Student: What is the target, and what is its site like?

Tutor: It is the transcriptional repressor NrdR from Desulfotalea psychrophila. The site is a mostly helical surface with hydrophobic patches among charged residues. Every structure and outcome here is a computer prediction, reflecting a model's assessment of the interface rather than a measurement.

Student: The target sequence is: MKCPYCGHLDNKVIDSRINKDATITRRRRSCLACDQRFTTYERLEVMFPMLVKKDGRREAWDRHKLVVGIEKACEKRAVSRDKIDEFVDDIEHMLQDYGAKEISSSIVGEWVMERLPALDEVAYVRFASVYRQFKDVDEFMSELKNLLDARGGGDD

The starting minibinder is: GEKELLRRILKLLKDLSEGMPGKKSRKFKRKAEAVEEELEKAESEEEIEEVKKKMMALFKILGSYWKPYFSFFQ

Co-folded model of the target and the binder:
């Protein structure tokens, strides 16, 4: 670690502290050349695949975009922020386990479609209104019938 | 049977609109109510099919509202 005062590379750690949730280690260091003290932070580097968008553009994964989307889909729904965070954590675990440097954004959309009903069925249908492209009226009717039946409110 | 399913779908579409701003939600509900009136008057298969097409158009309106919030897959 280069000293910010003199540029020397050797230093010693004189104190280490971990933040509240144990995700960041704060280290106080002393330069072995000039004795000046400086602070460094250590955190896990998490690697996600790049998203390949429908138009072929590549975009870095952004947890915040998914969180905002799910929060908005859950607007006026009794879904806690903790449940939304758990949902997004599950998607991020799937991204980490995907095993490639790139992933189609459509694949992530499919993962969300598969899991969103368990979080909230209204949020699922709001997302489906964007994600699904129905070829005709019969396909539309079939999908919405399936959504209504999954809510346990089937009443013919 | 089929009319009952269509009524349930219209109720779902109105419920989905509750997440929209009040003015947009009210405008959407008025459109859905107009389609509901057409449903109640519909007797022929052609009239029922036209109602289904209008319901699909309402669903597309919902999609247009939500689309900016789902940029992660687009």
């Amino acid at each position: 670690m280069k000293c910010p005062y003199c540029g020397h590379l050797d230093n010693k750690v004189i104190d280490s502290r971990i933040n509240k949730d144990a995700t960041i280690t704060r280290r106080r260091r002393s330069c072995l050349a000039c004795d000046q003290r400086f602070t460094t932070y250590e955190r896990l580097e998490v690697m996600f695949p790049m998203l390949v968008k429908k138009d072929g553009r590549r975009e870095a994964w952004d947890r915040h975009k998914l969180v905002v989307g799910i929060e908005k889909a859950c607007e006026k729904r009794a879904v806690s922020r903790d449940k939304i965070d758990e949902f997004v954590d599950d998607i991020e675990h799937m991204l980490q386990d995907y095993g490639a440097k790139e992933i189609s954004s459509s694949i992530v959309g499919e993962w969300v479609m598969e899991r969103l009903p368990a979080l909230d069925e209204v949020a699922y249908v709001r997302f489906a209104s964007v994600y699904r492209q129905f070829k005709d009226v019969d396909e539309f009717m079939s999908e919405l019938k399936n959504l209504l039946d999954a809510r346990g409110g089937g009443d013919d | 049977g089929e009319k009952e399913l269509l009524r349930r779908i219209l109720k779902l579409l109105k419920d989905l609109s509750e997440g929209m701003p009040g003015k947009k939600s009210r405008k959407f509900k008025r459109k859905a109510e107009a389609v509901e009136e057409e449903l109640e008057k519909a007797e022929s298969e052609e009239e029922i099919e036209e109602v289904k097409k209008k319901m699909m158009a309402l669903f597309k309106i919902l999609g247009s509202y939500w689309k900016p919030y789902f940029s992660f897959f687009q």

How do we tell their residues apart?

Tutor: Edits and position numbers refer to the binder. Three-letter names belong to the target unless marked otherwise.

Student: The first trial changes glutamate 49 to arginine, methionine 56 to leucine and tryptophan 66 to phenylalanine, all in helix 3. What happens?

Tutor: The glutamate sits near like-charged Asp138, the methionine touches Val137 and Phe140, and the tryptophan lies against Lys72 and Arg126. Predicted affinity increases, making this the current lead. Arginine forms a salt bridge with Asp138, leucine adds Phe134, and phenylalanine keeps the tryptophan's partners. Either charge or packing could contribute.

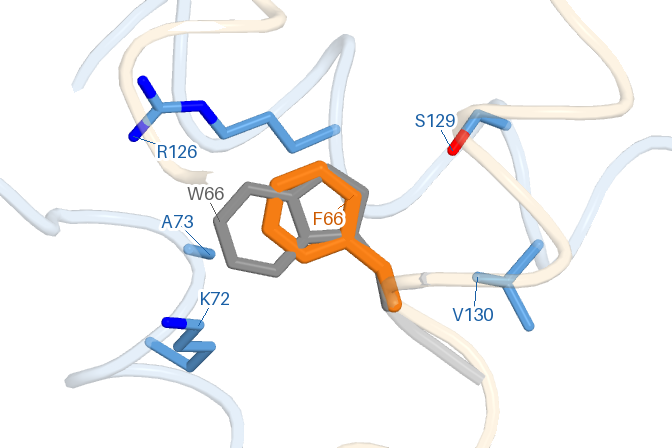
Tryptophan 66 to phenylalanine near Lys72 and Arg126, with the old side chain gray, the new one orange and target residues blue. Throughout, dashed lines are the polar contacts of just the one model drawn; the text goes by what most predictions agree on, which may be fewer bonds.

Student: What about arginine 49 to leucine and glutamine 74 to alanine?

Tutor: The arginine pairs with Asp138, and the glutamine, ending the binder's tail loop, has a backbone hydrogen bond to Lys53. This ranks worse and is dropped. Leucine only grazes Val137, and alanine hardly reaches Lys53 and Lys54. Lost polar contacts or shifted tail packing may be responsible.

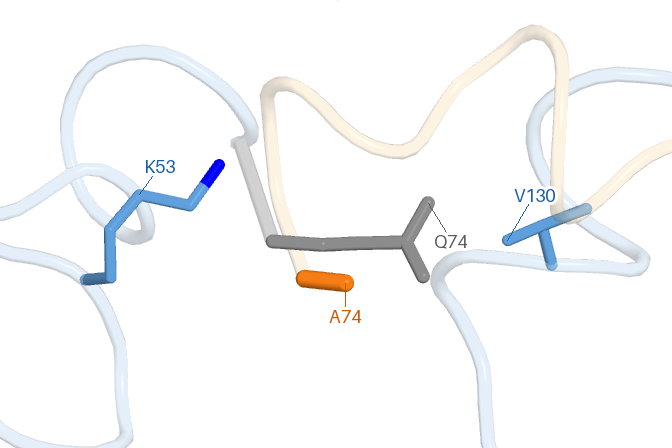
Glutamine 74 to alanine, with Lys53 and Val130.

Student: And leucine 16 to phenylalanine, lysine 67 to alanine and phenylalanine 70 to leucine?

Tutor: In helix 1, the leucine meets Val122 and Val125. In helix 3, the lysine touches Val130, and the phenylalanine Gly69, Ala73, Phe127 and Val130. The design ranks far worse. Positions 16 and 67 keep their partners, while 70 loses Ala73 and the tail shifts, which hardly explains so large a fall.

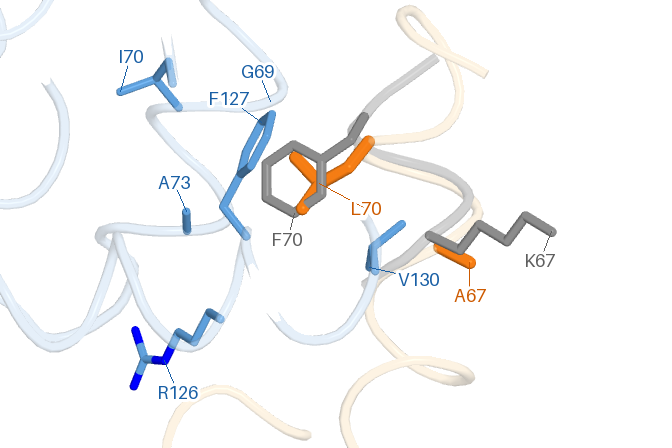
Phenylalanine 70 to leucine and lysine 67 to alanine, with Ala73, Phe127 and Val130.

Student: How do glutamate 18 to aspartate and serine 71 to asparagine fare?

Tutor: The glutamate, in helix 1, brushes Lys76 and Arg126, and the tail serine's backbone bonds to Lys53. The ranking is about the same, so the current lead stays. Both replacements preserve those contacts.

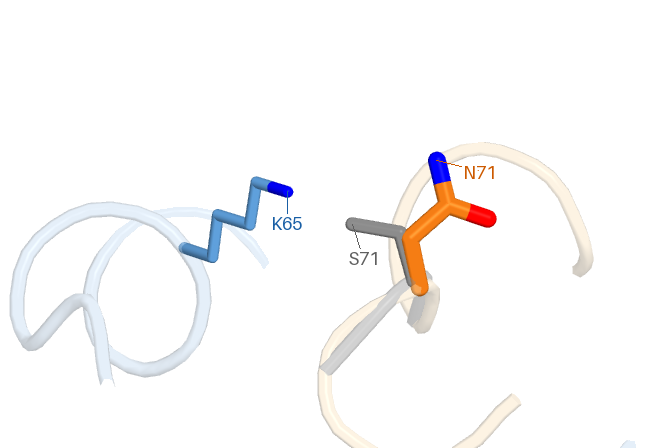
Serine 71 to asparagine, with Lys65.

Student: What follows from leucine 16 to valine and lysine 53 to glutamate?

Tutor: The leucine rests on Val122 and Val125, and the lysine, in helix 3, on Val137. This ranks better and becomes the current lead. Those contacts persist, valine adds packing against Arg126, and binder Leu12 reaches Val125. A smaller residue may let helix 1 settle more snugly, though the charge reversal could also matter.

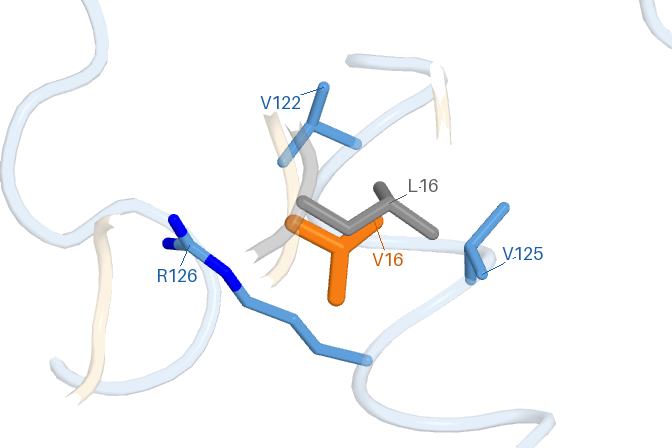
Leucine 16 to valine, with Val122, Val125 and Arg126.

Student: Suppose we change arginine 8 to isoleucine, isoleucine 9 to leucine and lysine 52 to phenylalanine?

Tutor: In helix 1, the arginine touches Leu148 and bonds to its backbone, while the isoleucine meets Leu144. The lysine lies across Val137 and Met141. Predicted affinity decreases. The replacements keep the same neighbors, but the hydrogen bond disappears and other binder residues lose contact with Met141 and Leu148, perhaps loosening this patch.

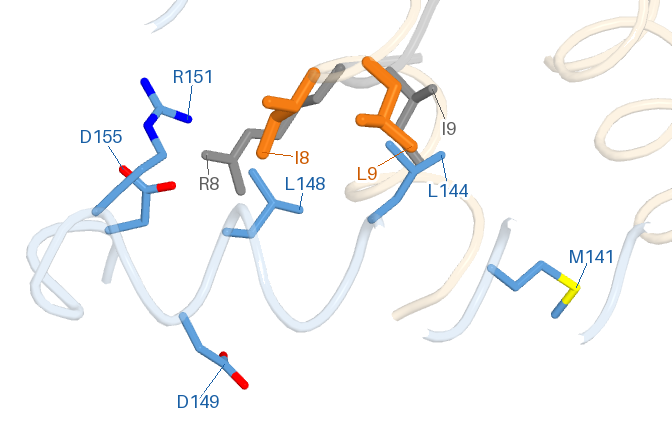
Arginine 8 to isoleucine and isoleucine 9 to leucine, with Met141, Leu144 and Leu148.

Student: What of phenylalanine 59 to tyrosine, phenylalanine 66 to threonine and phenylalanine 73 to asparagine?

Tutor: The ring at 59, in helix 3, nestles among Val125, Ala128, Ser129, Phe134 and Phe140. Position 66 touches Lys72 and Arg126, and 73, in the tail, contacts Leu66, Val108, Gly109, Val112 and Phe127. The result ranks worse. Tyrosine and threonine add hydrogen bonds, but asparagine leaves the hydrophobic pocket for Ser105 and Tyr131, a loss that plausibly outweighs them.

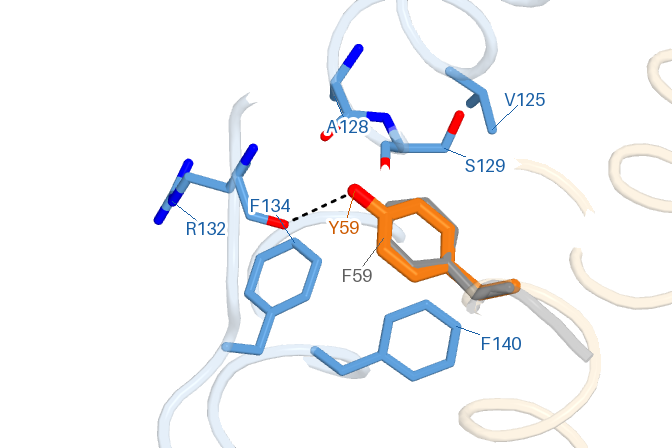
Phenylalanine 59 to tyrosine, with Ala128, Ser129 and Arg132.

Student: And leucine 12 to isoleucine, glycine 19 to arginine and phenylalanine 73 to valine?

Tutor: In helix 1, the leucine touches Val125 and Leu148, and the glycine skims Lys72, Glu75 and Arg126. The phenylalanine occupies its pocket. Predicted affinity decreases. Isoleucine keeps its partners, and arginine pairs with Glu75 but approaches like-charged Lys76. Valine reaches only Phe127 and Tyr131, probably too short to fill the pocket.

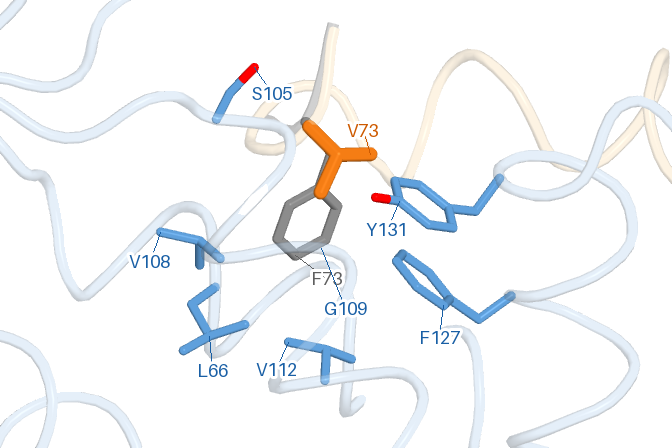
Phenylalanine 73 to valine, with Leu66, Val108, Val112 and Phe127.

Student: How about leucine 5 to glutamate, serine 71 to aspartate and phenylalanine 72 to isoleucine?

Tutor: The leucine, in helix 1, touches Lys145, the serine's backbone bonds to Lys53, and the tail phenylalanine meets Trp61, Lys65 and Leu66. Predicted affinity holds roughly steady, and the edits are not kept. Glutamate forms a salt bridge with Lys145, aspartate retains the backbone bond, and isoleucine finds Leu51, Trp61 and Lys65, apparently an adequate substitute.

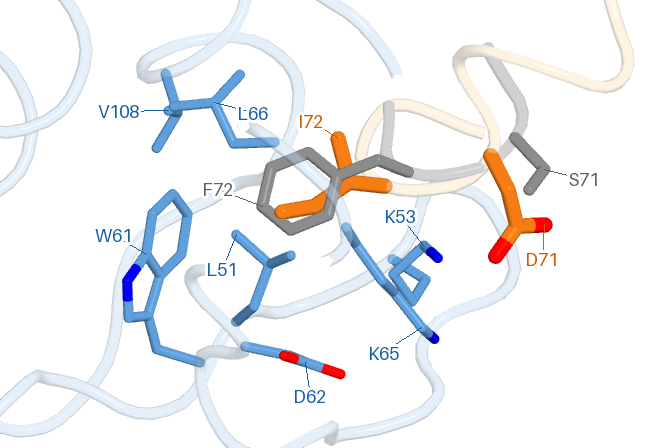
Phenylalanine 72 to isoleucine and serine 71 to aspartate, with Leu51, Lys53, Trp61 and Lys65.

Student: What happens with glycine 19 to glutamate, glutamate 53 to histidine and phenylalanine 66 to isoleucine?

Tutor: The glycine makes only glancing contacts, the glutamate touches Val137, and the ring lies on Lys72 and Arg126. Predicted affinity decreases sharply. Histidine keeps Val137, while isoleucine trades Lys72 for Val130. The new glutamate pairs with Arg126 but sits near Glu75, and binder Val16 loses its backbone bond to Arg126. Repulsion and disturbed packing may both contribute.

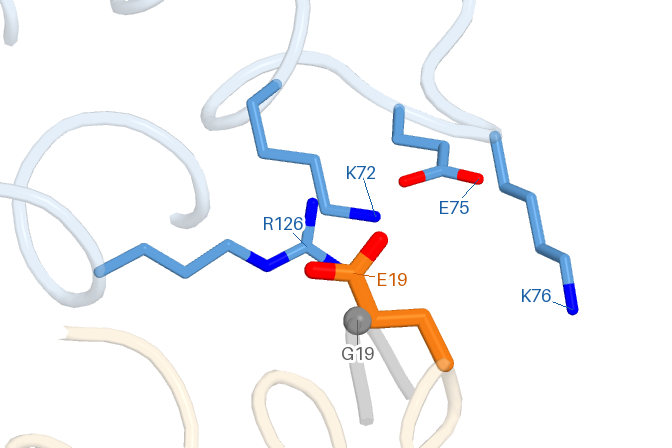
Glycine 19 to glutamate, with Glu75, Lys76 and Arg126.

Student: And valine 16 to alanine, phenylalanine 70 to leucine and serine 71 to glycine?

Tutor: The valine touches Val122, Val125 and Arg126, and the phenylalanine Ala73, Arg126, Phe127 and Val130. The serine bonds to Lys53. This ranks better and is the new current lead. Alanine keeps just a backbone bond to Arg126. Leucine gives up Val130 but gains Gly69, Lys72 and a backbone bond to Tyr131. Glycine loses Lys53, yet may let the tail reseat. The same leucine appears in an earlier, far worse design, so its company evidently matters.

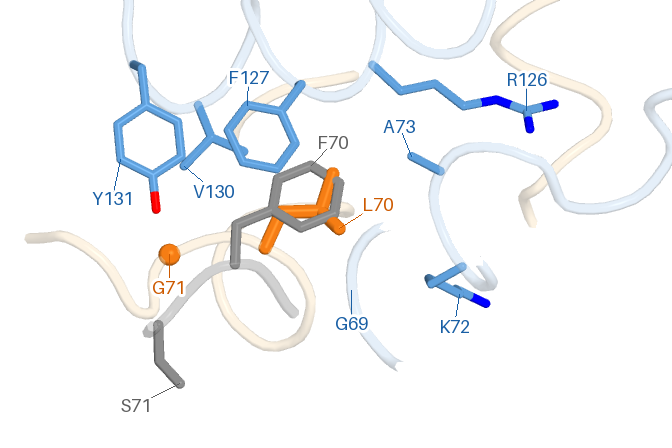
Phenylalanine 70 to leucine and serine 71 to glycine, with Gly69, Lys72, Phe127 and Tyr131.

Student: What about phenylalanine 66 to glutamate, tyrosine 69 to tryptophan and phenylalanine 73 to arginine?

Tutor: Position 66 rests on Arg126, the nearby tyrosine on Lys72, and 73 fills its pocket, now also touching Trp61, Ser105 and Tyr131. The design ranks worse. Glutamate moves to Val130, tryptophan moves to Gly69 and Phe127, and arginine retains only Tyr131. A charged side chain probably suits that oily pocket poorly.

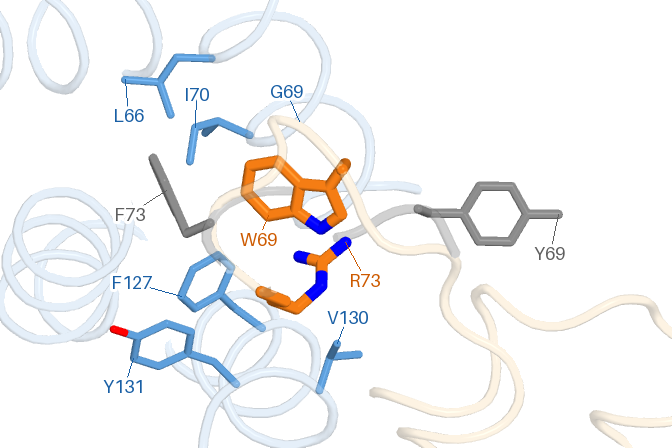
Phenylalanine 73 to arginine and tyrosine 69 to tryptophan, with Gly69, Phe127 and Tyr131, and the old binder overlaid on the new pose.

Student: How do phenylalanine 66 to lysine and phenylalanine 72 to glutamine compare?

Tutor: The first ring touches Arg126, and the second Leu66, Gly69 and Phe127. Predicted affinity decreases. Lysine merely brushes Val130, and glutamine turns toward Leu51, Trp61 and Lys65. Losing nonpolar packing is a likely cause.

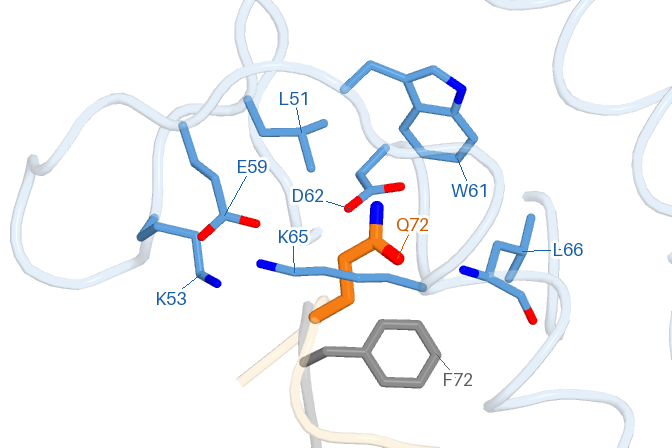
Phenylalanine 72 to glutamine, with Leu51, Trp61 and Lys65.

Student: And leucine 6 to methionine, arginine 8 to leucine and arginine 49 to glutamate?

Tutor: The old residues contact Met141, Leu148 and Asp138, respectively. The ranking hardly moves, and the current lead stays. Methionine only grazes Met141, leucine keeps Leu148, and glutamate replaces the salt bridge with a like-charge encounter. That bridge therefore seems dispensable here.

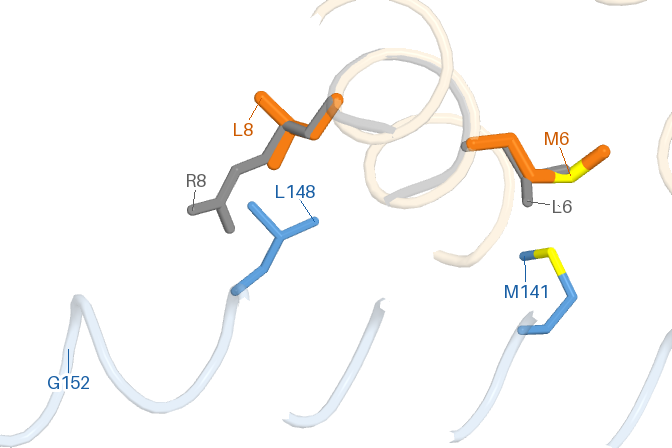
Arginine 8 to leucine and leucine 6 to methionine, with Met141 and Leu148.

Student: What comes of glutamate 18 to aspartate, phenylalanine 66 to tyrosine and glycine 71 to aspartate?

Tutor: The glutamate skims Lys76 and Arg126, the ring lies on Arg126, and the glycine brushes Val130 and Tyr131. Predicted affinity is essentially unchanged, so nothing carries forward. Position 18 now rests on Lys76, and 71 remains peripheral. Tyrosine adds Lys72 and a hydrogen bond to Arg126, suggesting either ring can serve.

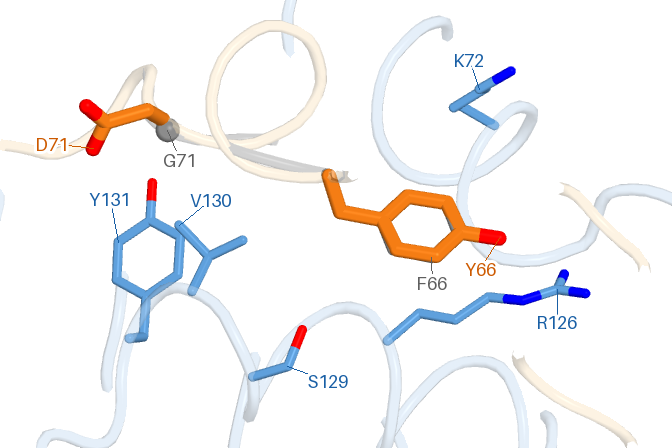
Phenylalanine 66 to tyrosine and glycine 71 to aspartate, with Lys72, Arg126 and Tyr131.

Student: Suppose we change glutamate 53 to tryptophan and phenylalanine 72 to tyrosine?

Tutor: The glutamate touches Val137, and the phenylalanine Leu66, Gly69 and Phe127. This ranks about level and is not kept. Tryptophan still meets only Val137. Tyrosine contacts Leu51, Trp61, Lys65 and Leu66 and bonds to the Asp62 backbone, apparently an even exchange.

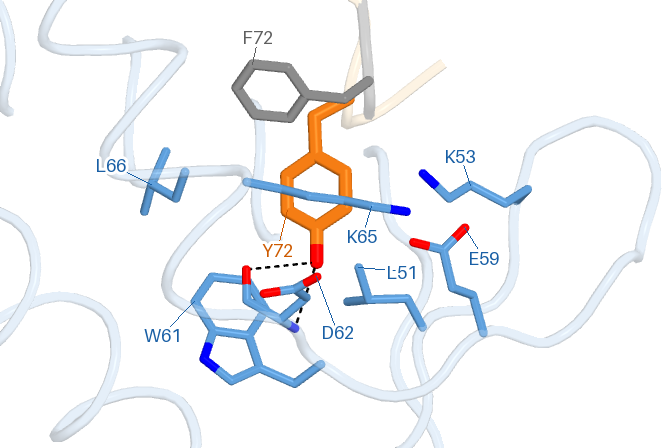
Phenylalanine 72 to tyrosine, with Trp61, Asp62 and Leu66.

Student: What about alanine 16 to glutamate and phenylalanine 59 to tyrosine?

Tutor: The alanine's backbone bonds to Arg126, and the ring sits in its pocket by Val125, Phe134 and Phe140. The pair ranks worse. Glutamate lies against Val125 and Arg126 and bonds to Ser129, while tyrosine bonds to the backbones of Ala128, Ser129 and Arg132. Burying a charge may cost more than these bonds repay.

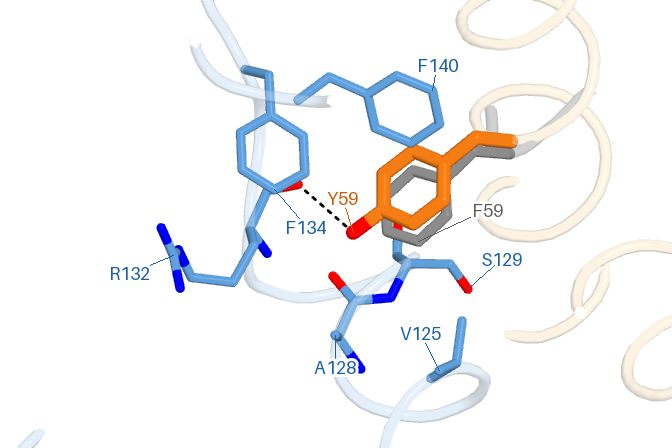
Phenylalanine 59 to tyrosine, with Val125, Ser129 and Phe134.

Student: And alanine 16 to valine with phenylalanine 59 to tyrosine?

Tutor: We start from the same Arg126 bond and the same pocket. Predicted affinity stays about level, leaving the current lead in place. Valine touches Val122, Val125 and Arg126, and tyrosine again bonds to the target backbone. Only position 16 differs from the previous trial, which implicates glutamate in that decline.

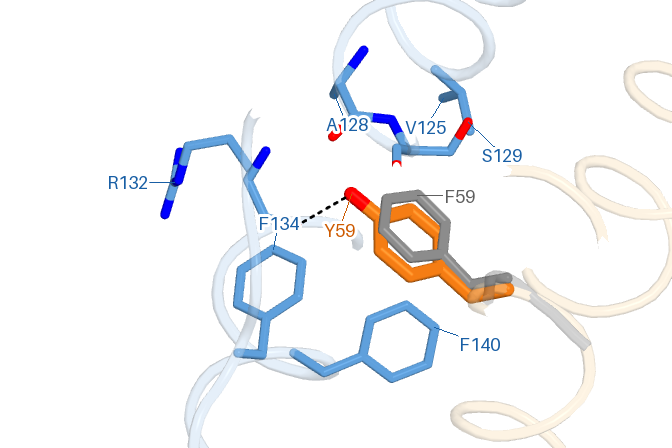
Phenylalanine 59 to tyrosine, with Ala128, Arg132 and Phe140.

Student: Which design is best overall?

Tutor: The current lead, which ranks far better than the start. It carries binder residues Ala16, Arg49, Glu53, Leu56, Phe66, Leu70 and Gly71.

Its sequence is: GEKELLRRILKLLKDASEGMPGKKSRKFKRKAEAVEEELEKAESEEEIREVKEKMLALFKILGSYFKPYLGFFQ

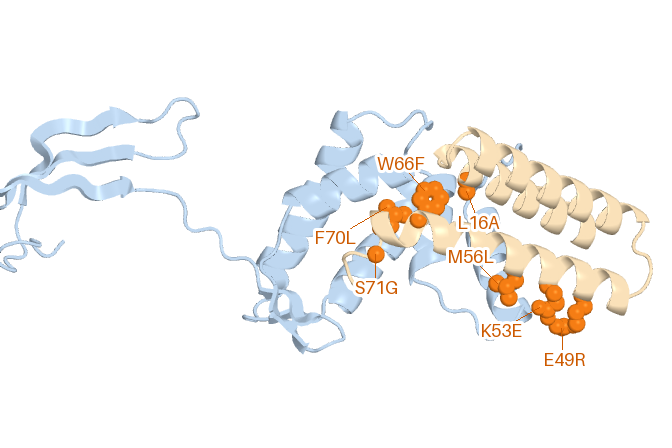
The final complex, with the target pale blue, the binder pale orange and side chains that differ from the start as orange spheres.

Student: So what does this target want from a binder?

Tutor: The predictions favor hydrophobic anchors, although grouped edits leave individual roles uncertain. Binder Phe73 fills the pocket around Leu66, Val112 and Phe127, and every design replacing it ranks worse. An aromatic ring at 59 fits against Phe134 and Phe140, and phenylalanine or tyrosine at 66 lies along Arg126. Nonpolar residues at 9, 12, 56 and 70 extend the interface, with a hydrophobic or aromatic one at 72. Position 16 does best with alanine or valine, while 18, 49, 53 and 71 tolerate variety.

The predictions disfavor bulk or negative charge at 16, charge at 66, and small or polar side chains at 73. Extra salt bridges and hydrogen bonds bring no dependable gain in predicted affinity, especially when hydrophobic packing is lost.